Researcher: The target is a TetR/AcrR family transcriptional regulator from Proteus mirabilis.

Target sequence: MRECYLLQVKHAVQKLDEVPTYDDKWQELTALFSLCVDHIYQCKNELIPLQEVISVLGWKEWEEIDANILIPRIQHCVDILFAEKQICAYSPAIVVNLIYGFITHIAINLKNEASLPKEACSDFKAIFADFLIGVKQASPQRHHHMA

Starting minibinder: GISEKKLKKYAKKLKKMGLKDIAKAIDAIRKAIKKSKGNKKKLKKDLKKIEKKDLKKAKKEAAKNGSKEALKALADLKYYLNDAKLIVKLN

Here is the predicted structure of the unmutated complex.
């Protein structure tokens, strides 16, 4: 029951470890997102359904475990991009939350739908790539007058 | 996982770069994992202390220094701390 879910969590951690560390953290974010979407889609029929997981653990515990697997990896990538000044326009915390929100929203919707066409998987990846381009290209005017 | 040898090496490098508080925080995580010997309650307690004290000092050092290297080191520290917390939750 609970132990079966924890084994699934350990498997997901191992899957995330398969994404290499890239010097280009944009590439690492792209690889992380692609792995997550592919994993969600591939395991739709094999994984413990989210409703069953939540009924055993409760919403609070599930959210804490799920967020602690993925968010730290995303946070690290975004923080590095911010340190490199490749993300200038937006708060790193908000960017992290939106990326995590994309992944969790996809996971929830795949569980709630009878089927998704395979084009949906490639569309999720394409939209995410456009989101990252937008975050990268946004360059608000820096003003130091307020300092 | 986190390699003790890699953390020790990184902490030494950061000390030589003048990032003493970040290095100390990383070394504290390394020592906490080693000393716990699988005792989850002890590791959880030690990680909370590191987060309250050592991470706070490391954040101040990174902000004051402001360099790319200092900010990247802080990002690494935060990631290692969360990875150590995950060990507690999964084991």
């Amino acid at each position: 029951m609970r132990e079966c879910y924890l084994l699934q969590v350990k498997h997901a951690v191992q899957k995330l470890d398969e994404v290499p560390t890239y010097d280009d953290k944009w590439q690492e974010l792209t690889a992380l997102f692609s792995l997550c979407v592919d994993h969600i889609y591939q395991c739709k029929n094999e994984l413990i359904p989210l409703q069953e997981v939540i009924s055993v653990l409760g919403w609070k515990e599930w959210e804490e475990i799920d967020a602690n697997i993925l968010i730290p990896r995303i946070q690290h990538c975004v923080d590095i991009l911010f340190a490199e000044k490749q993300i200038c326009a937006y708060s790193p915390a908000i960017v992290v939350n939106l990326i995590y929100g994309f992944i969790t929203h996809i996971a929830i919707n795949l569980k709630n739908e009878a089927s998704l066409p395979k084009e949906a998987c490639s569309d999720f990846k394409a939209i995410f790539a456009d989101f990252l381009i937008g975050v990268k290209q946004a360059s608000p005017q820096r003003h130091h007058h307020m300092a | 996982g986190i390699s003790e040898k890699k953390l020790k090496k990184y902490a030494k490098k950061l000390k030589k770069m003048g990032l003493k508080d970040i290095a100390k925080a990383i070394d504290a995580i390394r020592k906490a994992i080693k000393k716990s010997k699988g005792n989850k309650k002890k590791l959880k307690k030690d990680l909370k202390k590191i987060e309250k004290k050592d991470l706070k000092k490391a954040k101040k050092e990174a902000a004051k220094n402001g360099s790319k290297e200092a900010l990247k080191a802080l990002a690494d520290l935060k990631y290692y701390l969360n990875d150590a917390k995950l060990i507690v939750k999964l084991n």

Modeller: All structures and binding effects here are computed predictions, not laboratory measurements.

Researcher: In binder helix 4, Lys78 forms a salt bridge with target Asp79, and Leu90 touches target Val9. In which direction do p.Lys78Ile and p.Leu90Ser push binding?

Modeller: Sharply downward, in the prediction. No reliable complex emerges. Losing the charge pair, the hydrophobic contact or both could explain it.

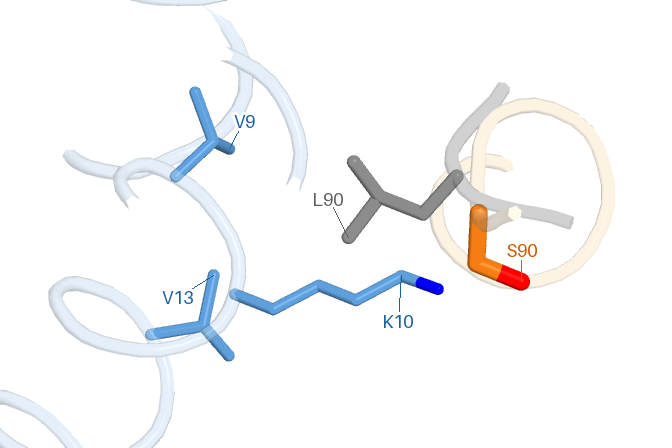
p.Leu90Ser overlaid on the earlier pose near target Val9, Lys10 and Val13, with the old side chain gray, the new orange and target residues blue. The close-ups each come from a single predicted structure, whose polar contacts are dashed; some don't hold up in repeat predictions, and the text doesn't count them.

Researcher: Binder Ala75 touches target Ile80, while Tyr79 lies against target Pro72, Arg73 and His76. Do p.Ala75Leu and p.Tyr79Asp sacrifice binding strength?

Modeller: Yes, predicted strength falls steeply, with no dependable pose. Aspartate probably cannot replace the ring's broad surface, though leucine may contribute.

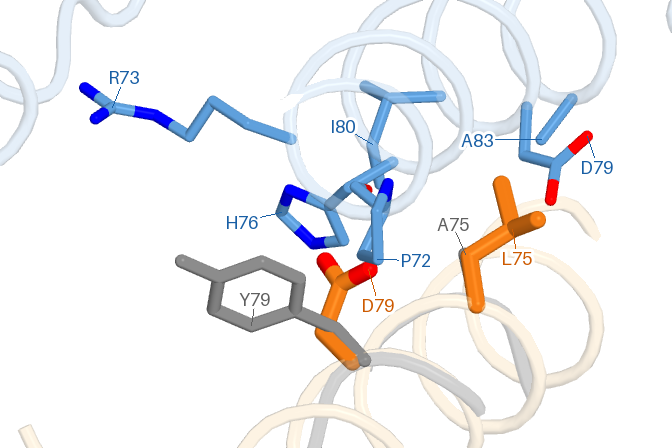
p.Ala75Leu and p.Tyr79Asp overlaid on the earlier pose near target Pro72, His76 and Ile80.

Researcher: Binder Asn82 meets target Pro72, and Lys89 grazes target Glu64 and Asn68. Do p.Asn82Ser and p.Lys89Leu compromise recognition?

Modeller: No, predicted recognition improves, and this variant becomes the parent sequence. Ser82 keeps the proline contact, while Leu89 settles against target Ile65 and Asn68. Hydrophobic packing plausibly helps, but neither mutation is tested alone.

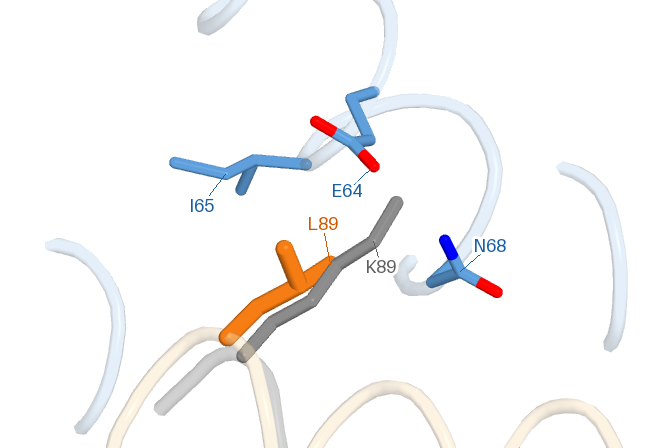
p.Lys89Leu beside target Glu64, Ile65 and Asn68.

Researcher: Binder Ser82 touches target Pro72, and Leu86 meets target Val13 and Asn68. Do p.Ser82Leu and p.Leu86Met leave affinity intact?

Modeller: No, predicted affinity drops heavily, and the binder's placement becomes uncertain. Bulkier or longer side chains may fit poorly here.

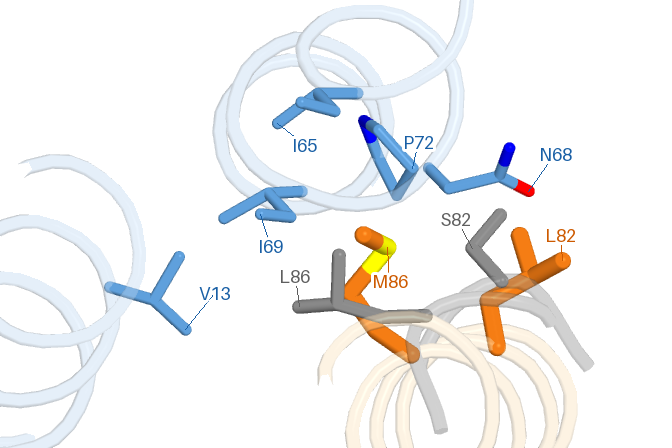
p.Leu86Met and p.Ser82Leu near target Val13, Asn68 and Pro72.

Researcher: Binder Lys68 rests against target Glu84. Which way does p.Lys68Arg push binding?

Modeller: Far downward, as modelled. Arginine keeps that contact, and binder Leu86 gains target Ile69, so the contacts don't explain the loss.

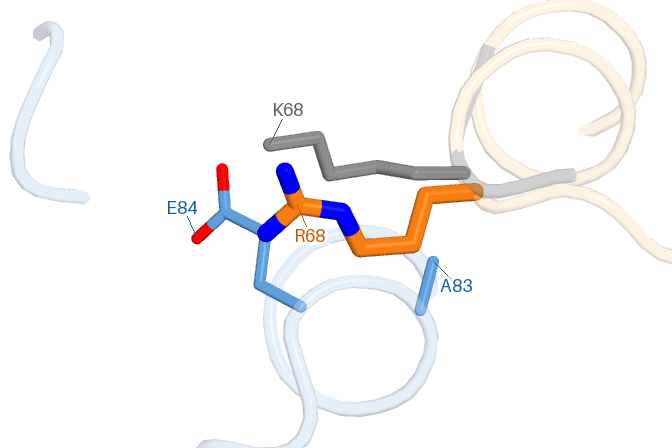
p.Lys68Arg beside target Ala83 and Glu84.

Researcher: Binder Ala75, Lys78, Ser82 and Leu89 contact target Ile80, Asp79, Pro72 and the Ile65/Asn68 pair, respectively. Do p.Ala75Glu, p.Lys78Arg, p.Ser82Gln and p.Leu89Phe sacrifice strength?

Modeller: Yes, much of the predicted strength goes, and no convincing pose remains. All four side chains grow, so crowding is possible.

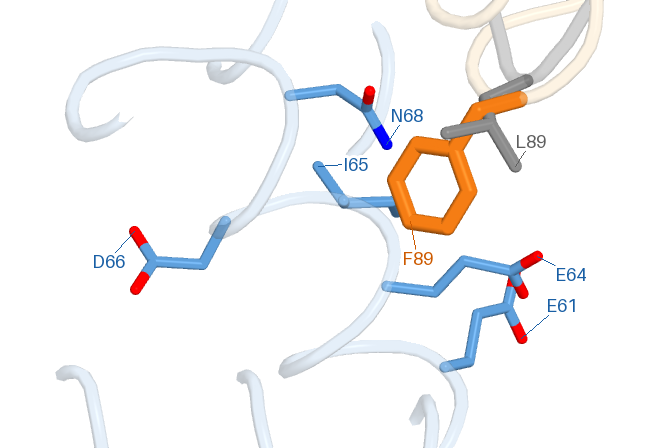
p.Leu89Phe overlaid on the earlier pose near target Glu64, Ile65 and Asn68.

Researcher: Binder Lys72 touches target Ile80 and pairs with target Glu84; Asp76 hydrogen-bonds to target His76; Leu86 and Leu89 share target Asn68. Do p.Lys72Leu, p.Asp76His, p.Leu86Thr and p.Leu89Met compromise recognition?

Modeller: Yes, predicted recognition suffers. Histidine keeps the hydrogen bond, and threonine and methionine reach target Ile69. Leu72 touches target Ile80 and Ala83, but the lost salt bridge may outweigh the new packing.

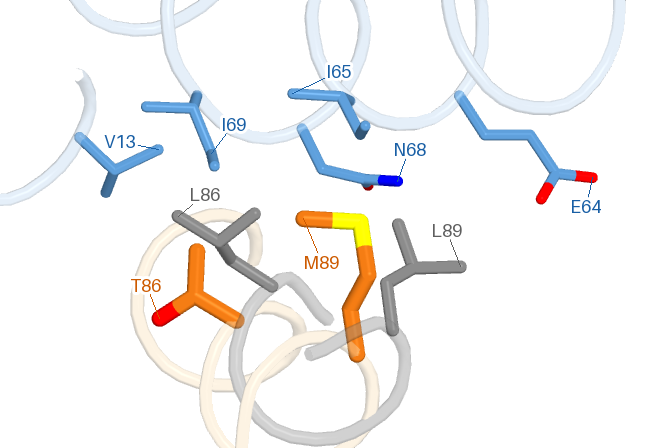
p.Leu89Met and p.Leu86Thr near target Ile65, Asn68 and Ile69.

Researcher: Binder Lys68 touches target Glu84, and Ala75 meets target Ile80. Does affinity survive p.Lys68Ala and p.Ala75Leu intact?

Modeller: No, computed affinity falls sharply. Ala68 makes no lasting contact, and Leu75 presses against target Asp79 and Ile80. Binder Lys72 and Lys78 both lose their salt bridges, perhaps displaced by the leucine between them.

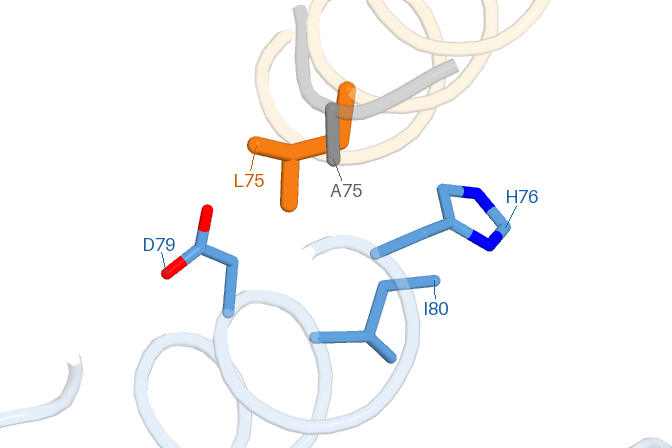
p.Ala75Leu beside target His76, Asp79 and Ile80.

Researcher: Binder Lys68 and Leu71 touch target Glu84 and Ala83, respectively, while Asp76 and Tyr79 share target His76. Where do p.Lys68Gln, p.Leu71Phe, p.Asp76Phe and p.Tyr79Phe take binding?

Modeller: Steeply downward, with no trustworthy pose predicted. Losing aspartate's hydrogen bond or adding bulky rings could be responsible.

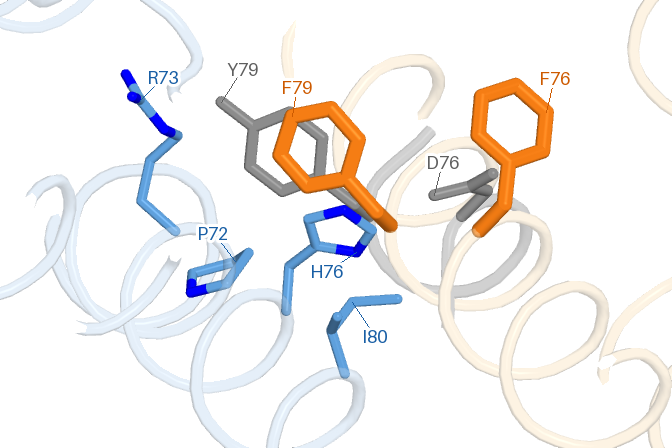
p.Tyr79Phe and p.Asp76Phe near target Pro72, Arg73 and His76.

Researcher: Binder Lys72 and Lys78 pair with target Glu84 and Asp79; Leu86 and Leu90 cover target Val9, Lys10, Val13 and Asn68. Do p.Lys72Arg, p.Lys78Tyr, p.Leu86Ile and p.Leu90Ile cost strength?

Modeller: Yes, the predicted cost is large, and the pose is unresolved. Tyrosine cannot replace lysine's charge, and isoleucine's branching near the backbone may disturb packing.

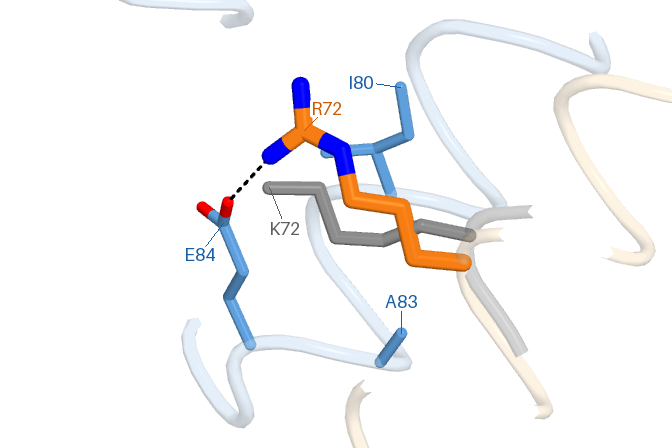
p.Lys72Arg beside target Ile80, Ala83 and Glu84.

Researcher: Binder Tyr79 and Ser82 share target Pro72, while Leu86 and Leu89 share target Asn68. Do p.Tyr79Trp, p.Ser82Lys, p.Leu86Tyr and p.Leu89Arg compromise recognition?

Modeller: Yes, severely, in the model. Trp79 and Lys82 retain their positions' contacts, and Arg89 forms a salt bridge with target Glu64. However, packing against target Val13 and Ile65 disappears, as does the bridge to target Asp79, probably a poor exchange.

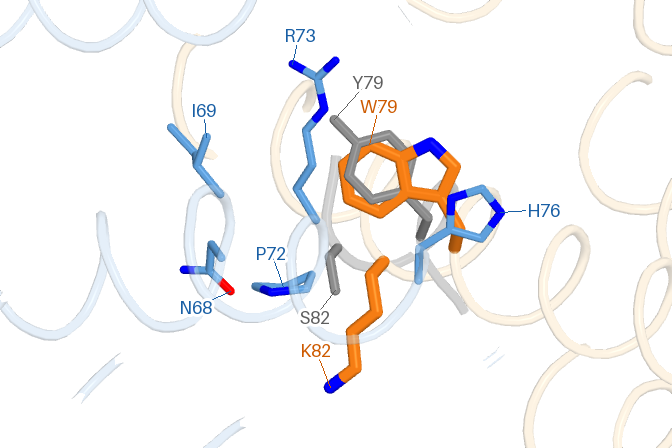
p.Tyr79Trp and p.Ser82Lys near target Pro72, Arg73 and His76.

Researcher: Binder Leu71 touches target Ala83, and Tyr79 spans target Pro72, Arg73 and His76. Do p.Leu71Glu and p.Tyr79Asp leave affinity intact?

Modeller: No, expected affinity plunges, without a credible complex. Both mutations put acids at packing positions, where shedding water is probably costly.

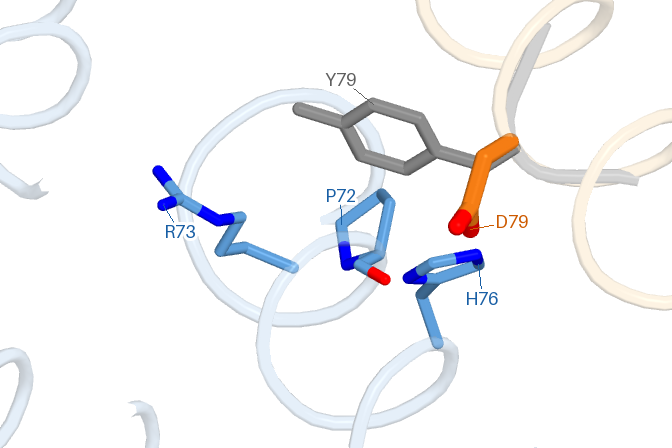
p.Tyr79Asp overlaid on the earlier pose near target Pro72, Arg73 and His76.

Researcher: Ala25, in binder helix 2, has no persistent target contact. In which direction does p.Ala25Gly push binding?

Modeller: Upward, by prediction, so it joins the parent sequence. Glycine makes no lasting contact either; binder Leu86 gains target Ile69, while Ala75 loses target Ile80. The helices may shift subtly, but the contacts offer no clear explanation.

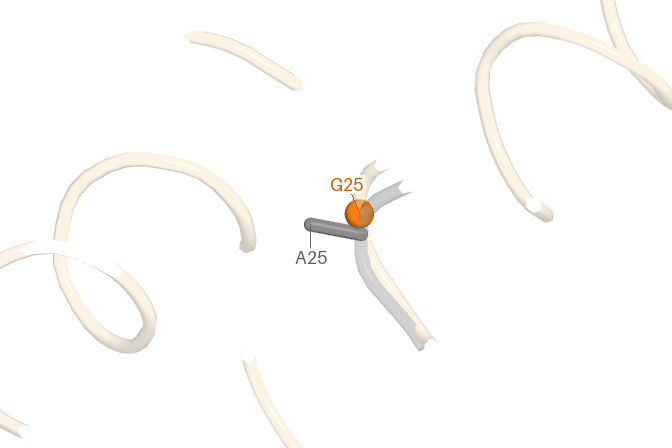
p.Ala25Gly, with no target residue close enough to draw.

Researcher: Binder Asp83 has no stable target partner, and Leu86 touches target Val13, Asn68 and Ile69. Do p.Asp83Lys and p.Leu86Gln sacrifice strength?

Modeller: No, predicted strength is roughly preserved, and the parent sequence stays. Lys83 forms a salt bridge with target Asp17; Gln86 hydrogen-bonds to target Asn68's backbone and touches target Ile69. These polar gains may merely offset leucine's lost packing.

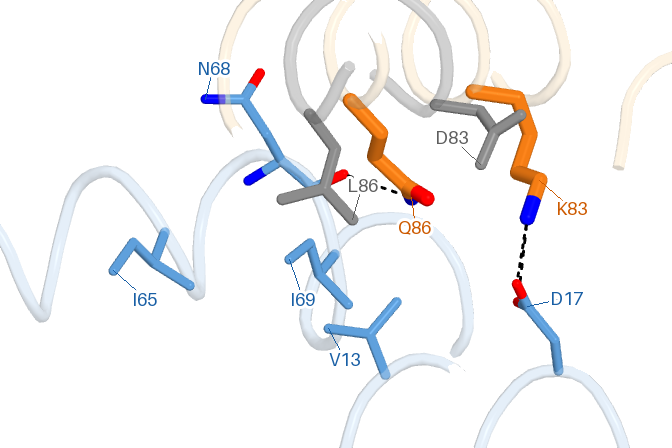
p.Leu86Gln and p.Asp83Lys near target Asp17, Asn68 and Ile69.

Researcher: Binder Leu71, Asp76, Ser82 and Leu90 contact target Ala83, His76, Pro72 and the Val9/Lys10 pair, respectively. Do p.Leu71Ala, p.Asp76Gly, p.Ser82Thr and p.Leu90Ile compromise recognition?

Modeller: Yes, greatly, with no settled pose predicted. Alanine offers less packing surface, while glycine removes a hydrogen-bonding side chain and may loosen the helix.

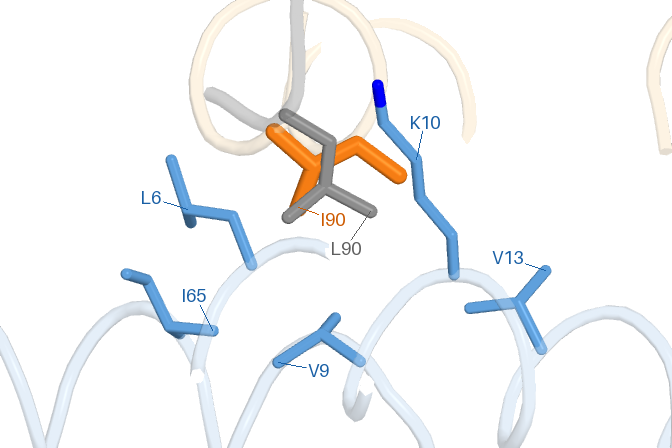
p.Leu90Ile beside target Val9, Lys10 and Val13.

Researcher: Binder Leu86 touches target Val13, Asn68 and Ile69; Leu89 touches target Glu64, Ile65 and Asn68. Do p.Leu86Tyr and p.Leu89Tyr leave affinity intact?

Modeller: No, modelled affinity drops. Tyr89 hydrogen-bonds to target Glu61's backbone, but both positions lose target Asn68, suggesting that the rings fit less snugly.

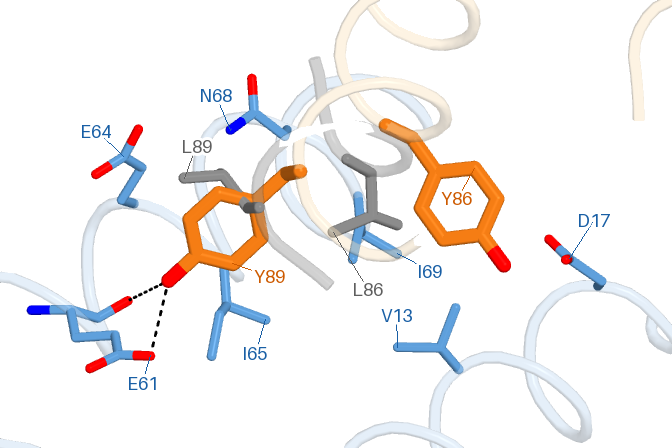
p.Leu86Tyr and p.Leu89Tyr near target Val13, Glu61 and Asn68.

Researcher: Binder Lys68 touches target Glu84, and Leu86 meets target Val13, Asn68 and Ile69. Binder Ala70 and Asp83 lack lasting target contacts. Which way do p.Lys68Thr, p.Ala70Ser, p.Asp83Lys and p.Leu86Gln push binding?

Modeller: Upward, in the prediction, and all four are kept. Thr68 retains target Glu84 and hydrogen-bonds to target Ala83's backbone, while Ser70 has no stable partner. Lys83 and Gln86 again bond to target Asp17 and Asn68. That pair alone is about neutral, so the gain seems to need Thr68, Ser70 or both.

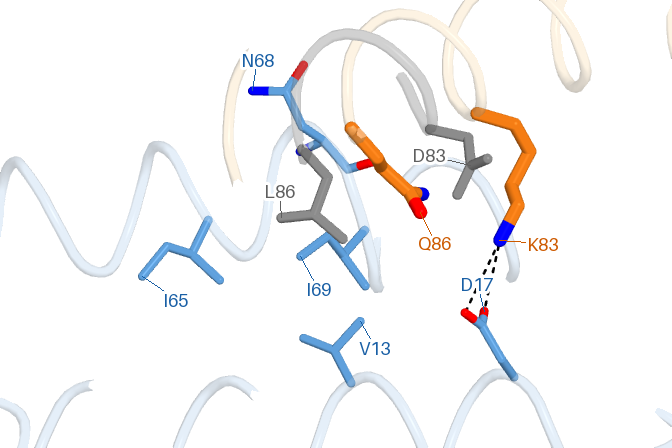
p.Leu86Gln and p.Asp83Lys beside target Val13, Asp17 and Asn68.

Researcher: Which design is best overall?

Modeller: That variant, predicted to bind far better than the start. It carries p.Ala25Gly, p.Lys68Thr, p.Ala70Ser, p.Asn82Ser, p.Asp83Lys, p.Leu86Gln and p.Lys89Leu.

Final sequence: GISEKKLKKYAKKLKKMGLKDIAKGIDAIRKAIKKSKGNKKKLKKDLKKIEKKDLKKAKKEAAKNGSTESLKALADLKYYLSKAKQIVLLN

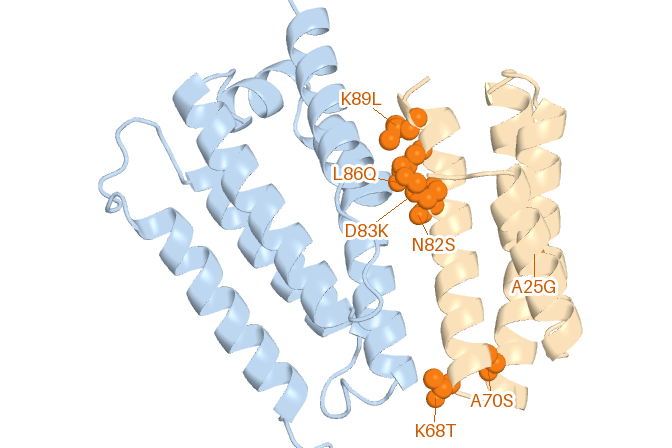
The final complex, with the target pale blue, the binder pale orange and side chains that differ from the start as orange spheres.

Researcher: What does this target want from a binder?

Modeller: The predictions favor one helix combining compact packing with well-placed polar groups. Binder lysines at 72, 78 and 83 pair with target Glu84, Asp79 and Asp17. Binder Asp76 hydrogen-bonds to target His76, while Thr68 and Gln86 reach the target's backbone, though leucine also serves at 86.

For packing, they favor binder Leu71 against target Ala83, Tyr79 across target Pro72, Arg73 and His76, and leucines at 89 and 90 against target Val13, Ile65 and Ile69. Binder positions 75 and 82 stay small, and Gly25 helps away from the interface.

They disfavor arginine at binder position 68, aspartate at 79, bulk at 75 or 82, aromatic rings at 86 or 89, and broken salt bridges. Apart from the arginine, those warnings come from combined mutations, so individual blame remains uncertain.